# Swaps in an antibody Fv against a CHRD domain protein

Target, a CHRD domain-containing protein from Rhodobacterales (possibly one domain of it): MPRLTRASATLLAFAATGLLSPAWAEQMMFHADLTGAAQVPPVDTAATGAADVTVDSDAMTVSWTVTYEGLSGDPVAAHFHGPASPEETAPPVIDISANLAQGSAEITPEQMQMIQDGQTYINIHTEANPDGEIRGQVMAAAQ

Starting Fv: VH: QVQLQESGPGLVKPSQTLSLTCSFSGFSFSPNVNAVGWIRQPSGKGLEWLAYILYFDYIRYNPSLKSRLTISKDTSKNQVSLKITSVTAADTAVYFCARIDGTSLAYWGQGTLVTVSS VL: DIQMTQSTSSLSASVGDRVTITCRASQRISKSLAWYQQKPGKAVKLLIYYTNRLQSGVPSRFSGSGSGTDYTLTISSLQQEDFATYFCQQGRGERFTFGQGTKLEIK

Predicted structure:
């Protein structure tokens, strides 16, 4: 019967301490819900989207996955914009057009701080809506 | 080294168009990194932002001057130009161009004085 | 538009002094605040961006702080080359606006 409680259990206990907290603490997760109502001024569209965003403060990168449906046409551009509250507009700071569905980019310390402070939004542009069809503020993800 | 230099006419008569050129080196336009903008400072007065332009022709103007301003770029020459139409004595200032990193003007030119006078 | 106010237009100090310059925004600017140094005949220099981040090549005696509407630039031990005009700038949203400047003079 079981020798599971012997040398194997002891080795697993030390493996847990080998996971350094700083490595996982350097990644932060964010989410955006993209709607026409979030545009400034609002856009009347049934389109919706969602984005999952990860900031890696050690690598100085942002990565994303973006899904959407119901757009008036194919996206012609997409960006992170900032710094702005949900009631404002701001210039694009990260171009994601070429890799809208999934991608990553290097970021500056200022860009990283904007994302961490909830001061960025993702905007998807279409031919019918050149200033943006759907938009969502990038906010710390709910656990 | 990042460097920017303004050039302009020095003297412009009222009602004419003021044309300015910013020539820069040590960087090019690229996505997600930088913009070039124009700022002016009348003698003994504060700084006033005029316009900026990004890599993909994202352009913003100071709303109080928007109807008179045109900014453009020539990426092959590393140049940004600003035109101000219908100038008056109130447009007399030192004009600066600057590289904008995020929300700050990280590198400035030396400035060029433009005087509007008959 | 977001108005930026530097309440002190001129300040006298001696080499070695600790100097604080203040800047107030008419509304919250979410730490999108920069400080610049201007000297006659020289290019304007960025000192501090995003409230408290030191620009490359700027001496560590310069520091920034603040939040909401109230921001400060501090020079911990004033040097001869620090006599200049200092101004703040906000960069929230689509527009940049500047404080009117604070001239730092030799006492």
């Amino acid at each position: 019967m079981p020798r599971l409680t012997r040398a194997s259990a002891t080795l697993l206990a030390f493996a847990a301490t080998g996971l350094l907290s700083p490595a996982w603490a350097e990644q932060m997760m964010f989410h955006a819900d993209l709607t026409g109502a979030a545009q400034v001024p609002p856009v009347d569209t049934a389109a919706t989207g969602a984005a999952d965003v990860t900031v890696d403060s050690d690598a100085m990168t942002v990565s994303w996955t973006v899904t959407y449906e119901g757009l008036s046409g194919d996206p012609v551009a997409a960006h992170f914009h900032g710094p702005a509250s949900p009631e404002e507009t701001a210039p694009p700071v990260i171009d994601i057009s070429a890799n809208l569905a999934q991608g990553s980019a290097e970021i500056t310390p200022e860009q990283m701080q904007m994302i961490q402070d909830g001061q960025t939004y993702i905007n998807i542009h279409t031919e019918a809506n050149p200033d943006g069809e759907i938009r969502g503020q990038v906010m710390a993800a709910a656990q | 080294q990042v460097q920017l230099q303004e050039s302009g006419p020095g003297l412009v008569k009222p009602s004419q168009t003021l044309s300015l050129t910013c020539s820069f080196s040590g960087f090019s336009f690229s996505p997600n990194v930088n913009a070039v903008g124009w700022i002016r400072q009348p003698s003994g007065k504060g700084l006033e932002w005029l316009a900026y332009i990004l890599y993909f022709d994202y352009i913003r103007y100071n709303p109080s001057l928007k109807s008179r301003l045109t900014i453009s770029k020539d990426t092959s020459k590393n140049q940004v130009s600003l035109k101000i139409t219908s100038v008056t004595a109130a447009d007399t200032a030192v004009y600066f161009c600057a590289r904008i990193d995020g929300t700050s003007l990280a590198y400035w030119g030396q400035g060029t004085l433009v005087t509007v006078s008959s | 538009d977001i108005q930026m106010t530097q309440s002190t237009s001129s300040l006298s100090a001696s080499v070695g002094d600790r100097v604080t310059i203040t800047c107030r925004a008419s509304q919250r600017i979410s730490k999108s605040l920069a400080w610049y140094q201007q000297k006659p005949g020289k290019a304007v220099k960025l000192l501090i961006y995003y409230t408290n981040r030191l620009q490359s090549g700027v001496p560590s005696r310069f520091s920034g702080s603040g939040s909401g509407t109230d921001y400060t630039l501090t020079i911990s031990s004033l040097q001869q080359e620090d006599f200049a005009t200092y101004f703040c700038q906000q960069g929230r949203g689509e527009r940049f606006t500047f404080g009117q400047g604070t001239k730092l003079e030799i006492k």

H: and L: mark the binder's heavy and light chains; unprefixed residues belong to the target. Numbering is sequential along each chain.

The site has two parts. A proline-rich stretch of loop and strand runs from H79 to D95 and includes P83, E88, T89, A90, P91 and P92. Beside it, a helix presents E110, Q111, Q113, M114 and D117, with Q119 just beyond.

All structures and outcomes here are computed, and none has been tested in the laboratory. Each mutant is made from the running best, initially the starting Fv, and compared with it.

1. H:S104 in CDR-H3 grazes E110, and L:R92 in CDR-L3 forms a salt bridge with E88. What do H:S104->H and L:R92->I do together?

Result: Computed binding goes down, and the swaps are dropped. The mutant cannot be placed reliably on the target, so its contacts cannot show which swap is responsible.

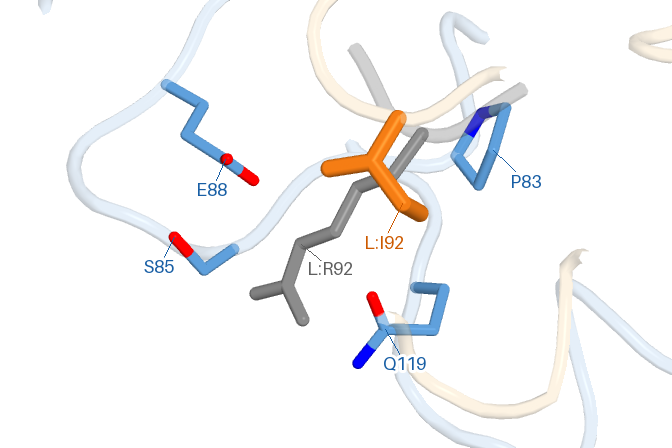
L:R92->I laid onto the earlier pose near P83 and E88, with the old side chain gray, the new one orange and target residues blue. In every panel, a dashed line is a polar contact in that particular model; the text follows the consensus of the predictions, so the two can differ.

2. H:N32 in CDR-H1 rests against I94 and hydrogen-bonds to the D95 backbone, while its own backbone bonds to Q111. How does H:N32->Y fare?

Result: The swap is predicted to impair binding and is discarded. The tyrosine only brushes A105 and E106, suggesting that its ring does not fit where asparagine sits.

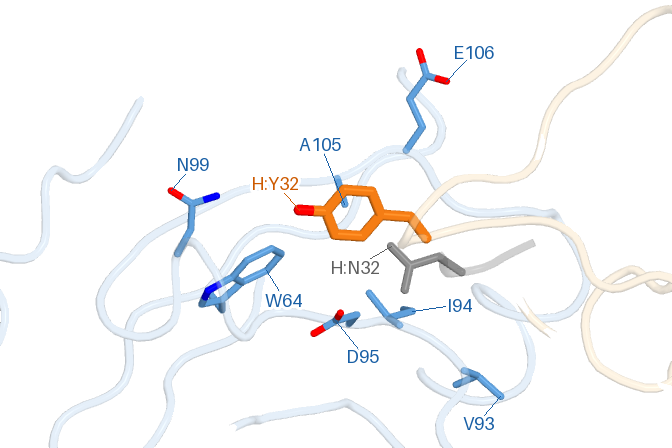
H:N32->Y with I94, D95, A105 and E106.

3. L:S32 in CDR-L1 just reaches P83, and framework residue L:Y49 lies against E110. What follows from L:S32->L with L:Y49->N?

Result: The pair is predicted to be deleterious and is not kept. Leucine meets P83, but asparagine hardly reaches E110, and the hydrogen bond to Q119 passes from L:S30 to L:R92. Lost cover over E110 may outweigh the new packing, though neither swap is tested alone.

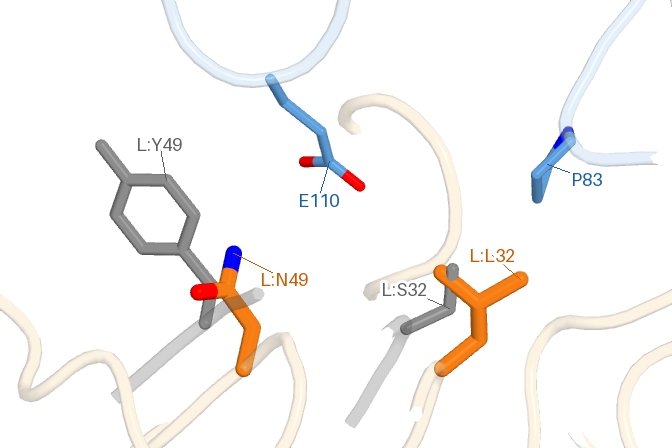
L:Y49->N and L:S32->L with P83 and E110.

4. L:Y50 in CDR-L2 lies across E110 and Q113 and hydrogen-bonds to D117. What does L:Y50->L do?

Result: Computed binding is about unchanged, and the running best stays. Leucine still covers E110 and Q113, but the D117 bond goes, as do the contacts of L:S30 with Q119 (a hydrogen bond) and L:Y49 with E110. Bulk against the helix seems to matter more here than the hydroxyl.

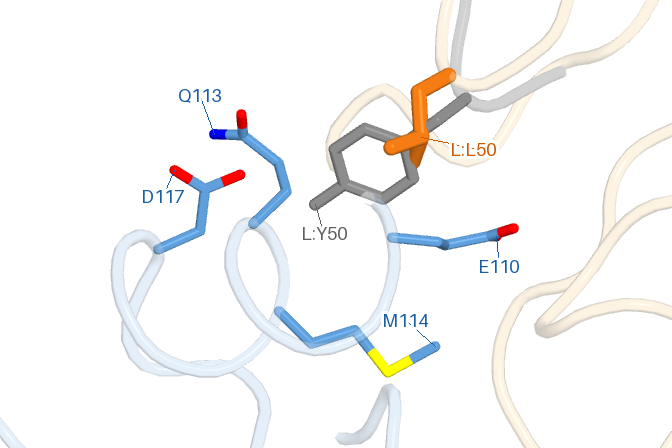
L:Y50->L with E110, Q113, M114 and D117.

5. H:N32 contacts I94, D95 and Q111, while L:E94 in CDR-L3 hydrogen-bonds to T89 and the A90 backbone. What happens with H:N32->M and L:E94->K?

Result: Computed binding goes down sharply, and both are dropped. No dependable pose emerges. Lysine cannot accept hydrogen bonds as glutamate does, a plausible cause, but the methionine may contribute.

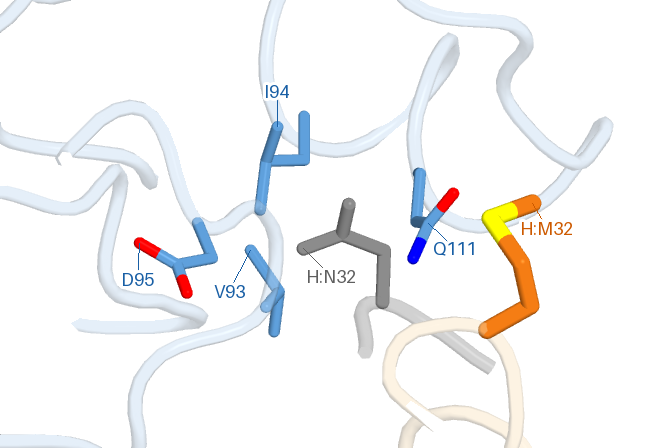
H:N32->M laid onto the earlier pose near I94, D95 and Q111.

6. H:N32 has the same partners, and L:G91 in CDR-L3 skims P83. How does the mutant with H:N32->R and L:G91->M compare?

Result: It is predicted to be neutral and is not adopted. Arginine trades the old contacts for a salt bridge with E106, methionine reaches P91, and L:S30 loses its bond to Q119. Gains and losses may cancel.

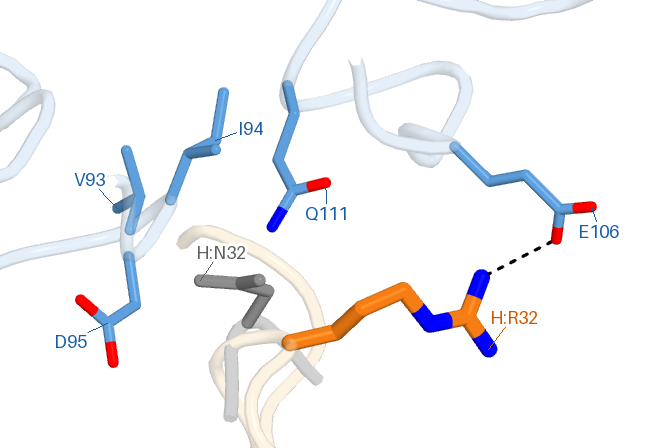
H:N32->R with I94, D95, E106 and Q111.

7. L:R92 pairs with E88, and L:G93 makes a backbone-to-backbone hydrogen bond with P83. What comes of L:R92->Y plus L:G93->Y?

Result: The pair is predicted to impair binding severely and is discarded. There is no trustworthy pose to inspect. One possibility is that replacing glycine with a large ring disturbs the close backbone approach to P83.

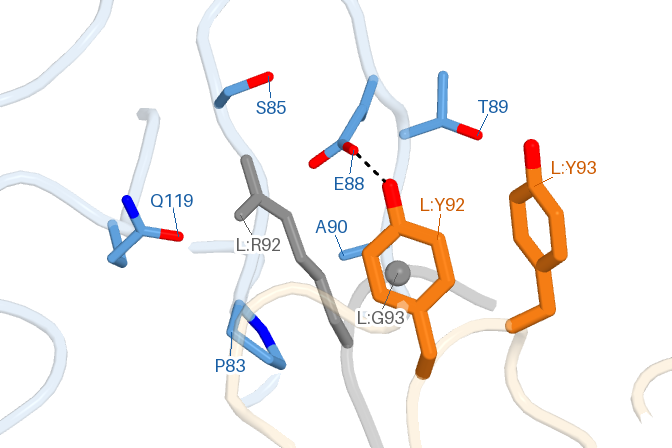
L:R92->Y and L:G93->Y with P83, E88 and T89.

8. H:T103 in CDR-H3 sits against P83 and hydrogen-bonds to E110 through both backbone and side chain. What is the effect of H:T103->H?

Result: Computed binding goes down, so threonine stays. The mutant's placement is uncertain. Histidine is probably too large to reproduce the paired bonds in the space between P83 and E110.

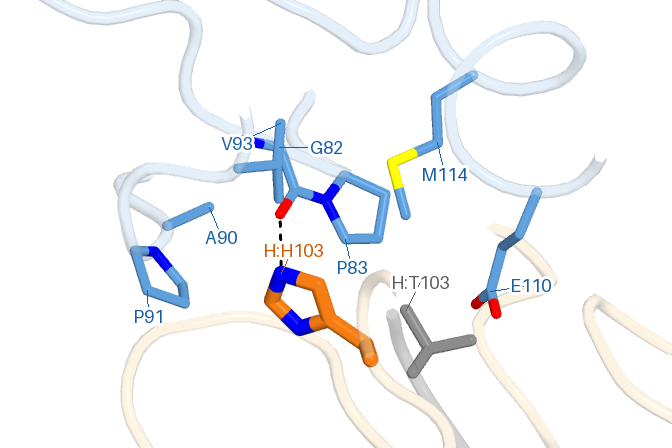
H:T103->H with P83, V93, E110 and M114.

9. L:R53 in CDR-L2 leans on P109 and hydrogen-bonds to Q113. How does L:R53->N fare?

Result: Computed binding goes up, and this mutant becomes the running best. Asparagine keeps the Q113 bond and gives up P109. A short amide may make that bond with less loss of flexibility, but the contacts alone do not explain the gain.

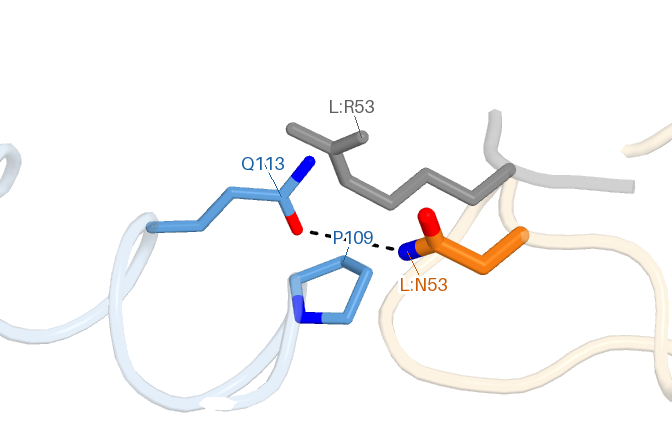
L:R53->N with P109 and Q113.

10. L:Y50 now covers E110, Q113 and M114 and bonds to D117. What does L:Y50->A do?

Result: The swap is predicted to be strongly deleterious, and tyrosine stays. Alanine scarcely reaches E110. Since leucine is tolerated in mutant 4 without the D117 bond, lost packing against the helix is the likely cause.

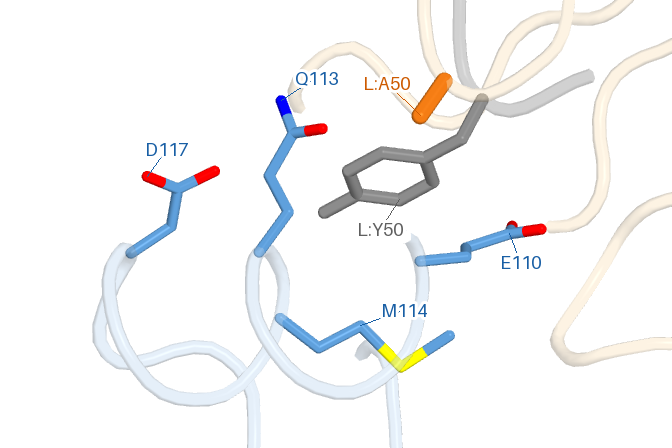
L:Y50->A with E110, Q113, M114 and D117.

11. H:Y58 in CDR-H2 rests on P91 and P92 and hydrogen-bonds to the A90 backbone. What happens with H:Y58->F?

Result: Computed binding holds about level, leaving the running best in place. Phenylalanine lacks the hydrogen bond but keeps both proline contacts. Aromatic faces suit proline rings, and that packing appears to be this position's main contribution.

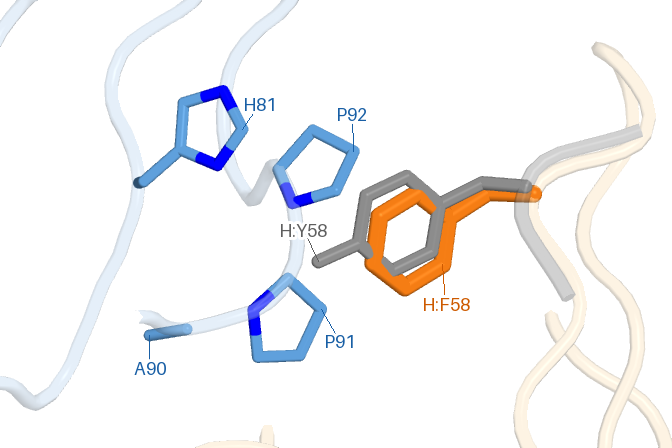
H:Y58->F with A90, P91 and P92.

12. L:E94 nestles against T89 and A90, hydrogen-bonding to both. What follows from L:E94->R?

Result: Computed binding goes down steeply, and glutamate stays. Arginine finds no lasting contact. As with lysine in mutant 5, a positive hydrogen-bond donor replaces an acceptor, which this part of the loop seems to need.

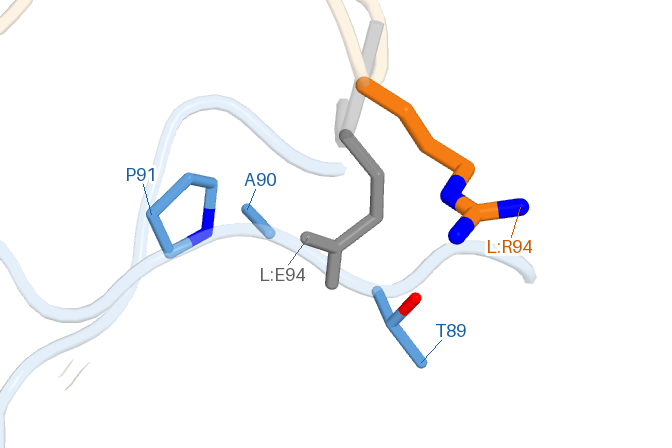
L:E94->R with T89, A90 and P91.

13. H:P31 in CDR-H1 lies against D95. What is the effect of H:P31->E?

Result: The swap is predicted to improve binding and joins L:R53->N in the running best. Glutamate itself only grazes E106, but H:V33 now meets E106 and I107, and H:Y55 bonds to the D95 backbone. H:L54 leaves P92, and L:N53 loses its Q113 bond. Removing a rigid proline may let the loop settle differently.

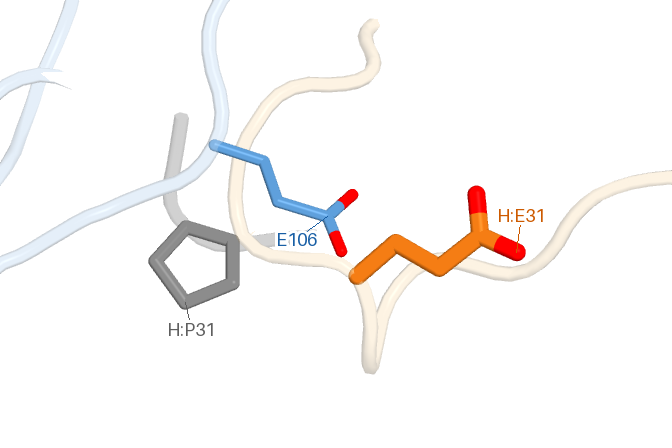
H:P31->E near E106, with the old binder laid onto the new pose.

14. H:N32 now only brushes E106, and H:G102 in CDR-H3 lightly touches T108, E110, Q111 and M114. What do H:N32->S and H:G102->S do together?

Result: They are predicted to impair binding, and the running best stands. H:S102 presses against E110, while H:S32 has no stable partner. H:V33 loses E106 and L:Y50 loses its D117 bond. These indirect losses may explain the decline, but cannot be assigned to either swap.

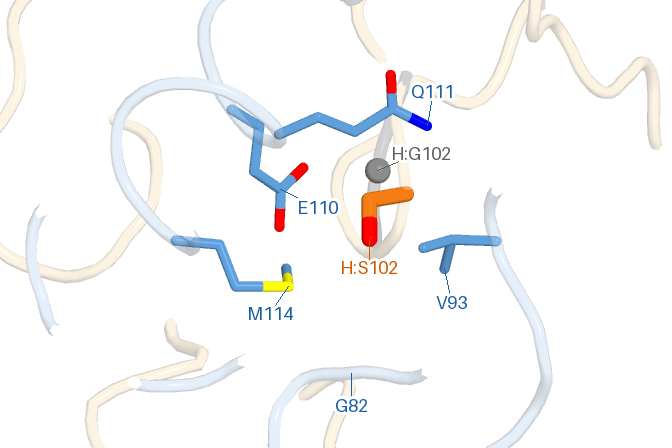
H:G102->S with V93, E110, Q111 and M114.

15. In CDR-H2, H:Y55 bonds to the D95 backbone and H:Y58 covers P91 and P92. What comes of H:Y55->F with H:Y58->R?

Result: Computed binding goes far down, and neither is kept. Phenylalanine has no persistent contact, and arginine retains only P92. Packing also disappears between H:F56 and H79, H:R60 and P91, and L:Y50 and D117. Losing the ring over the prolines is a likely factor, though the lost D95 bond may count too.

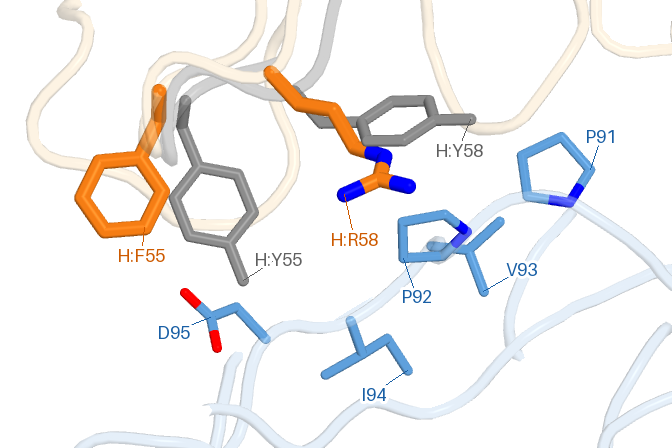
H:Y58->R and H:Y55->F with P91, P92 and D95.

16. H:N32 still grazes E106, and H:G102 skims T108, E110, Q111 and M114. How do H:N32->G and H:G102->V fare?

Result: The pair is predicted to be neutral and is not carried forward. Glycine holds no contact, valine fits against V93, E110 and Q111, and the binder shifts. H:V33 moves from E106 and I107 to P92 and V93, H:L54 regains P92, and H:Y55 loses its D95 bond. This looks like an even exchange.

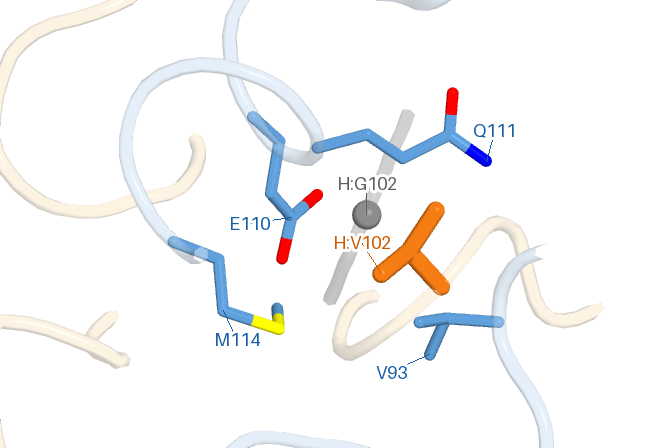
H:G102->V with V93, E110, Q111 and M114.

17. H:G102 lightly touches the helix, while L:R92 forms a salt bridge with E88 and bonds to the T89 backbone. What happens with H:G102->S and L:R92->F?

Result: The pair is predicted to be beneficial and enters the running best. Serine meets E110, and phenylalanine spreads over P83, A84 and E88. H:V33 trades E106 and I107 for V93, H:L54 regains P92, and H:Y58 bonds to A90 again, while H:Y55 loses its D95 bond. Ring packing may more than replace an exposed salt bridge. However, neither swap is tested alone, and the predicted losses in mutants 1, 7 and 14 suggest that the accompanying swap matters.

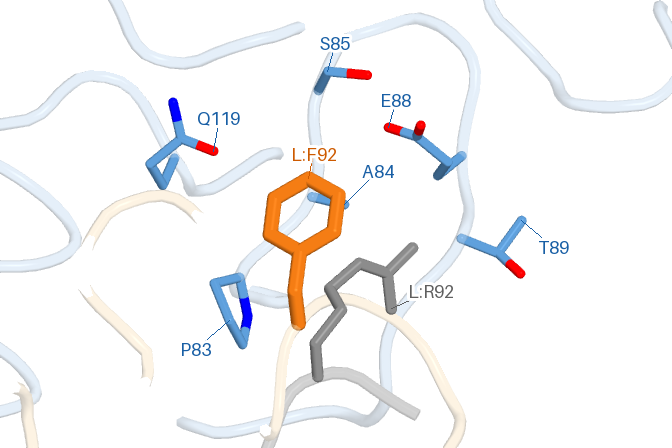
L:R92->F with P83, A84, E88 and T89.

Mutant 17 is the best design overall, with a confidently modelled interface and computed binding far above that of the start. It carries H:P31->E, H:G102->S, L:R53->N and L:R92->F.

Final Fv: VH: QVQLQESGPGLVKPSQTLSLTCSFSGFSFSENVNAVGWIRQPSGKGLEWLAYILYFDYIRYNPSLKSRLTISKDTSKNQVSLKITSVTAADTAVYFCARIDSTSLAYWGQGTLVTVSS VL: DIQMTQSTSSLSASVGDRVTITCRASQRISKSLAWYQQKPGKAVKLLIYYTNNLQSGVPSRFSGSGSGTDYTLTISSLQQEDFATYFCQQGFGERFTFGQGTKLEIK

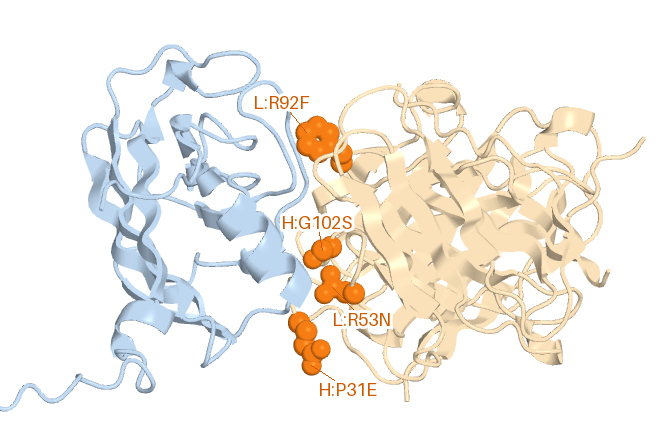
The final complex, with the target pale blue, the binder pale orange and side chains that differ from the start as orange spheres.

Along the target's proline-rich stretch, the predictions favor aromatic and nonpolar side chains: H:Y52, H:L54, H:F56 and H:Y58 cover P91 and P92, and phenylalanine serves about equally at H:58. They also favor a hydrogen-bond acceptor, L:E94, facing T89 and A90, and probably glycine at L:93 for the backbone bond to P83. Phenylalanine at L:92 is favored in combination with serine at H:102.

Along the helix, the predictions favor the small hydroxyl side chain of H:T103 at E110, a bulky residue at L:50 and a short amide at L:53 facing Q113. In the final model, L:Y49 also covers E110, L:K31 forms a salt bridge with D117 and L:S30 bonds to Q119. At the edge of the site, glutamate is preferred to proline at H:31.

The predictions argue against a positive charge at L:94, alanine at L:50, histidine at H:103 and tyrosine at H:32. Arginine at H:58 and tyrosine at L:93 also look risky, though that evidence comes only from paired swaps.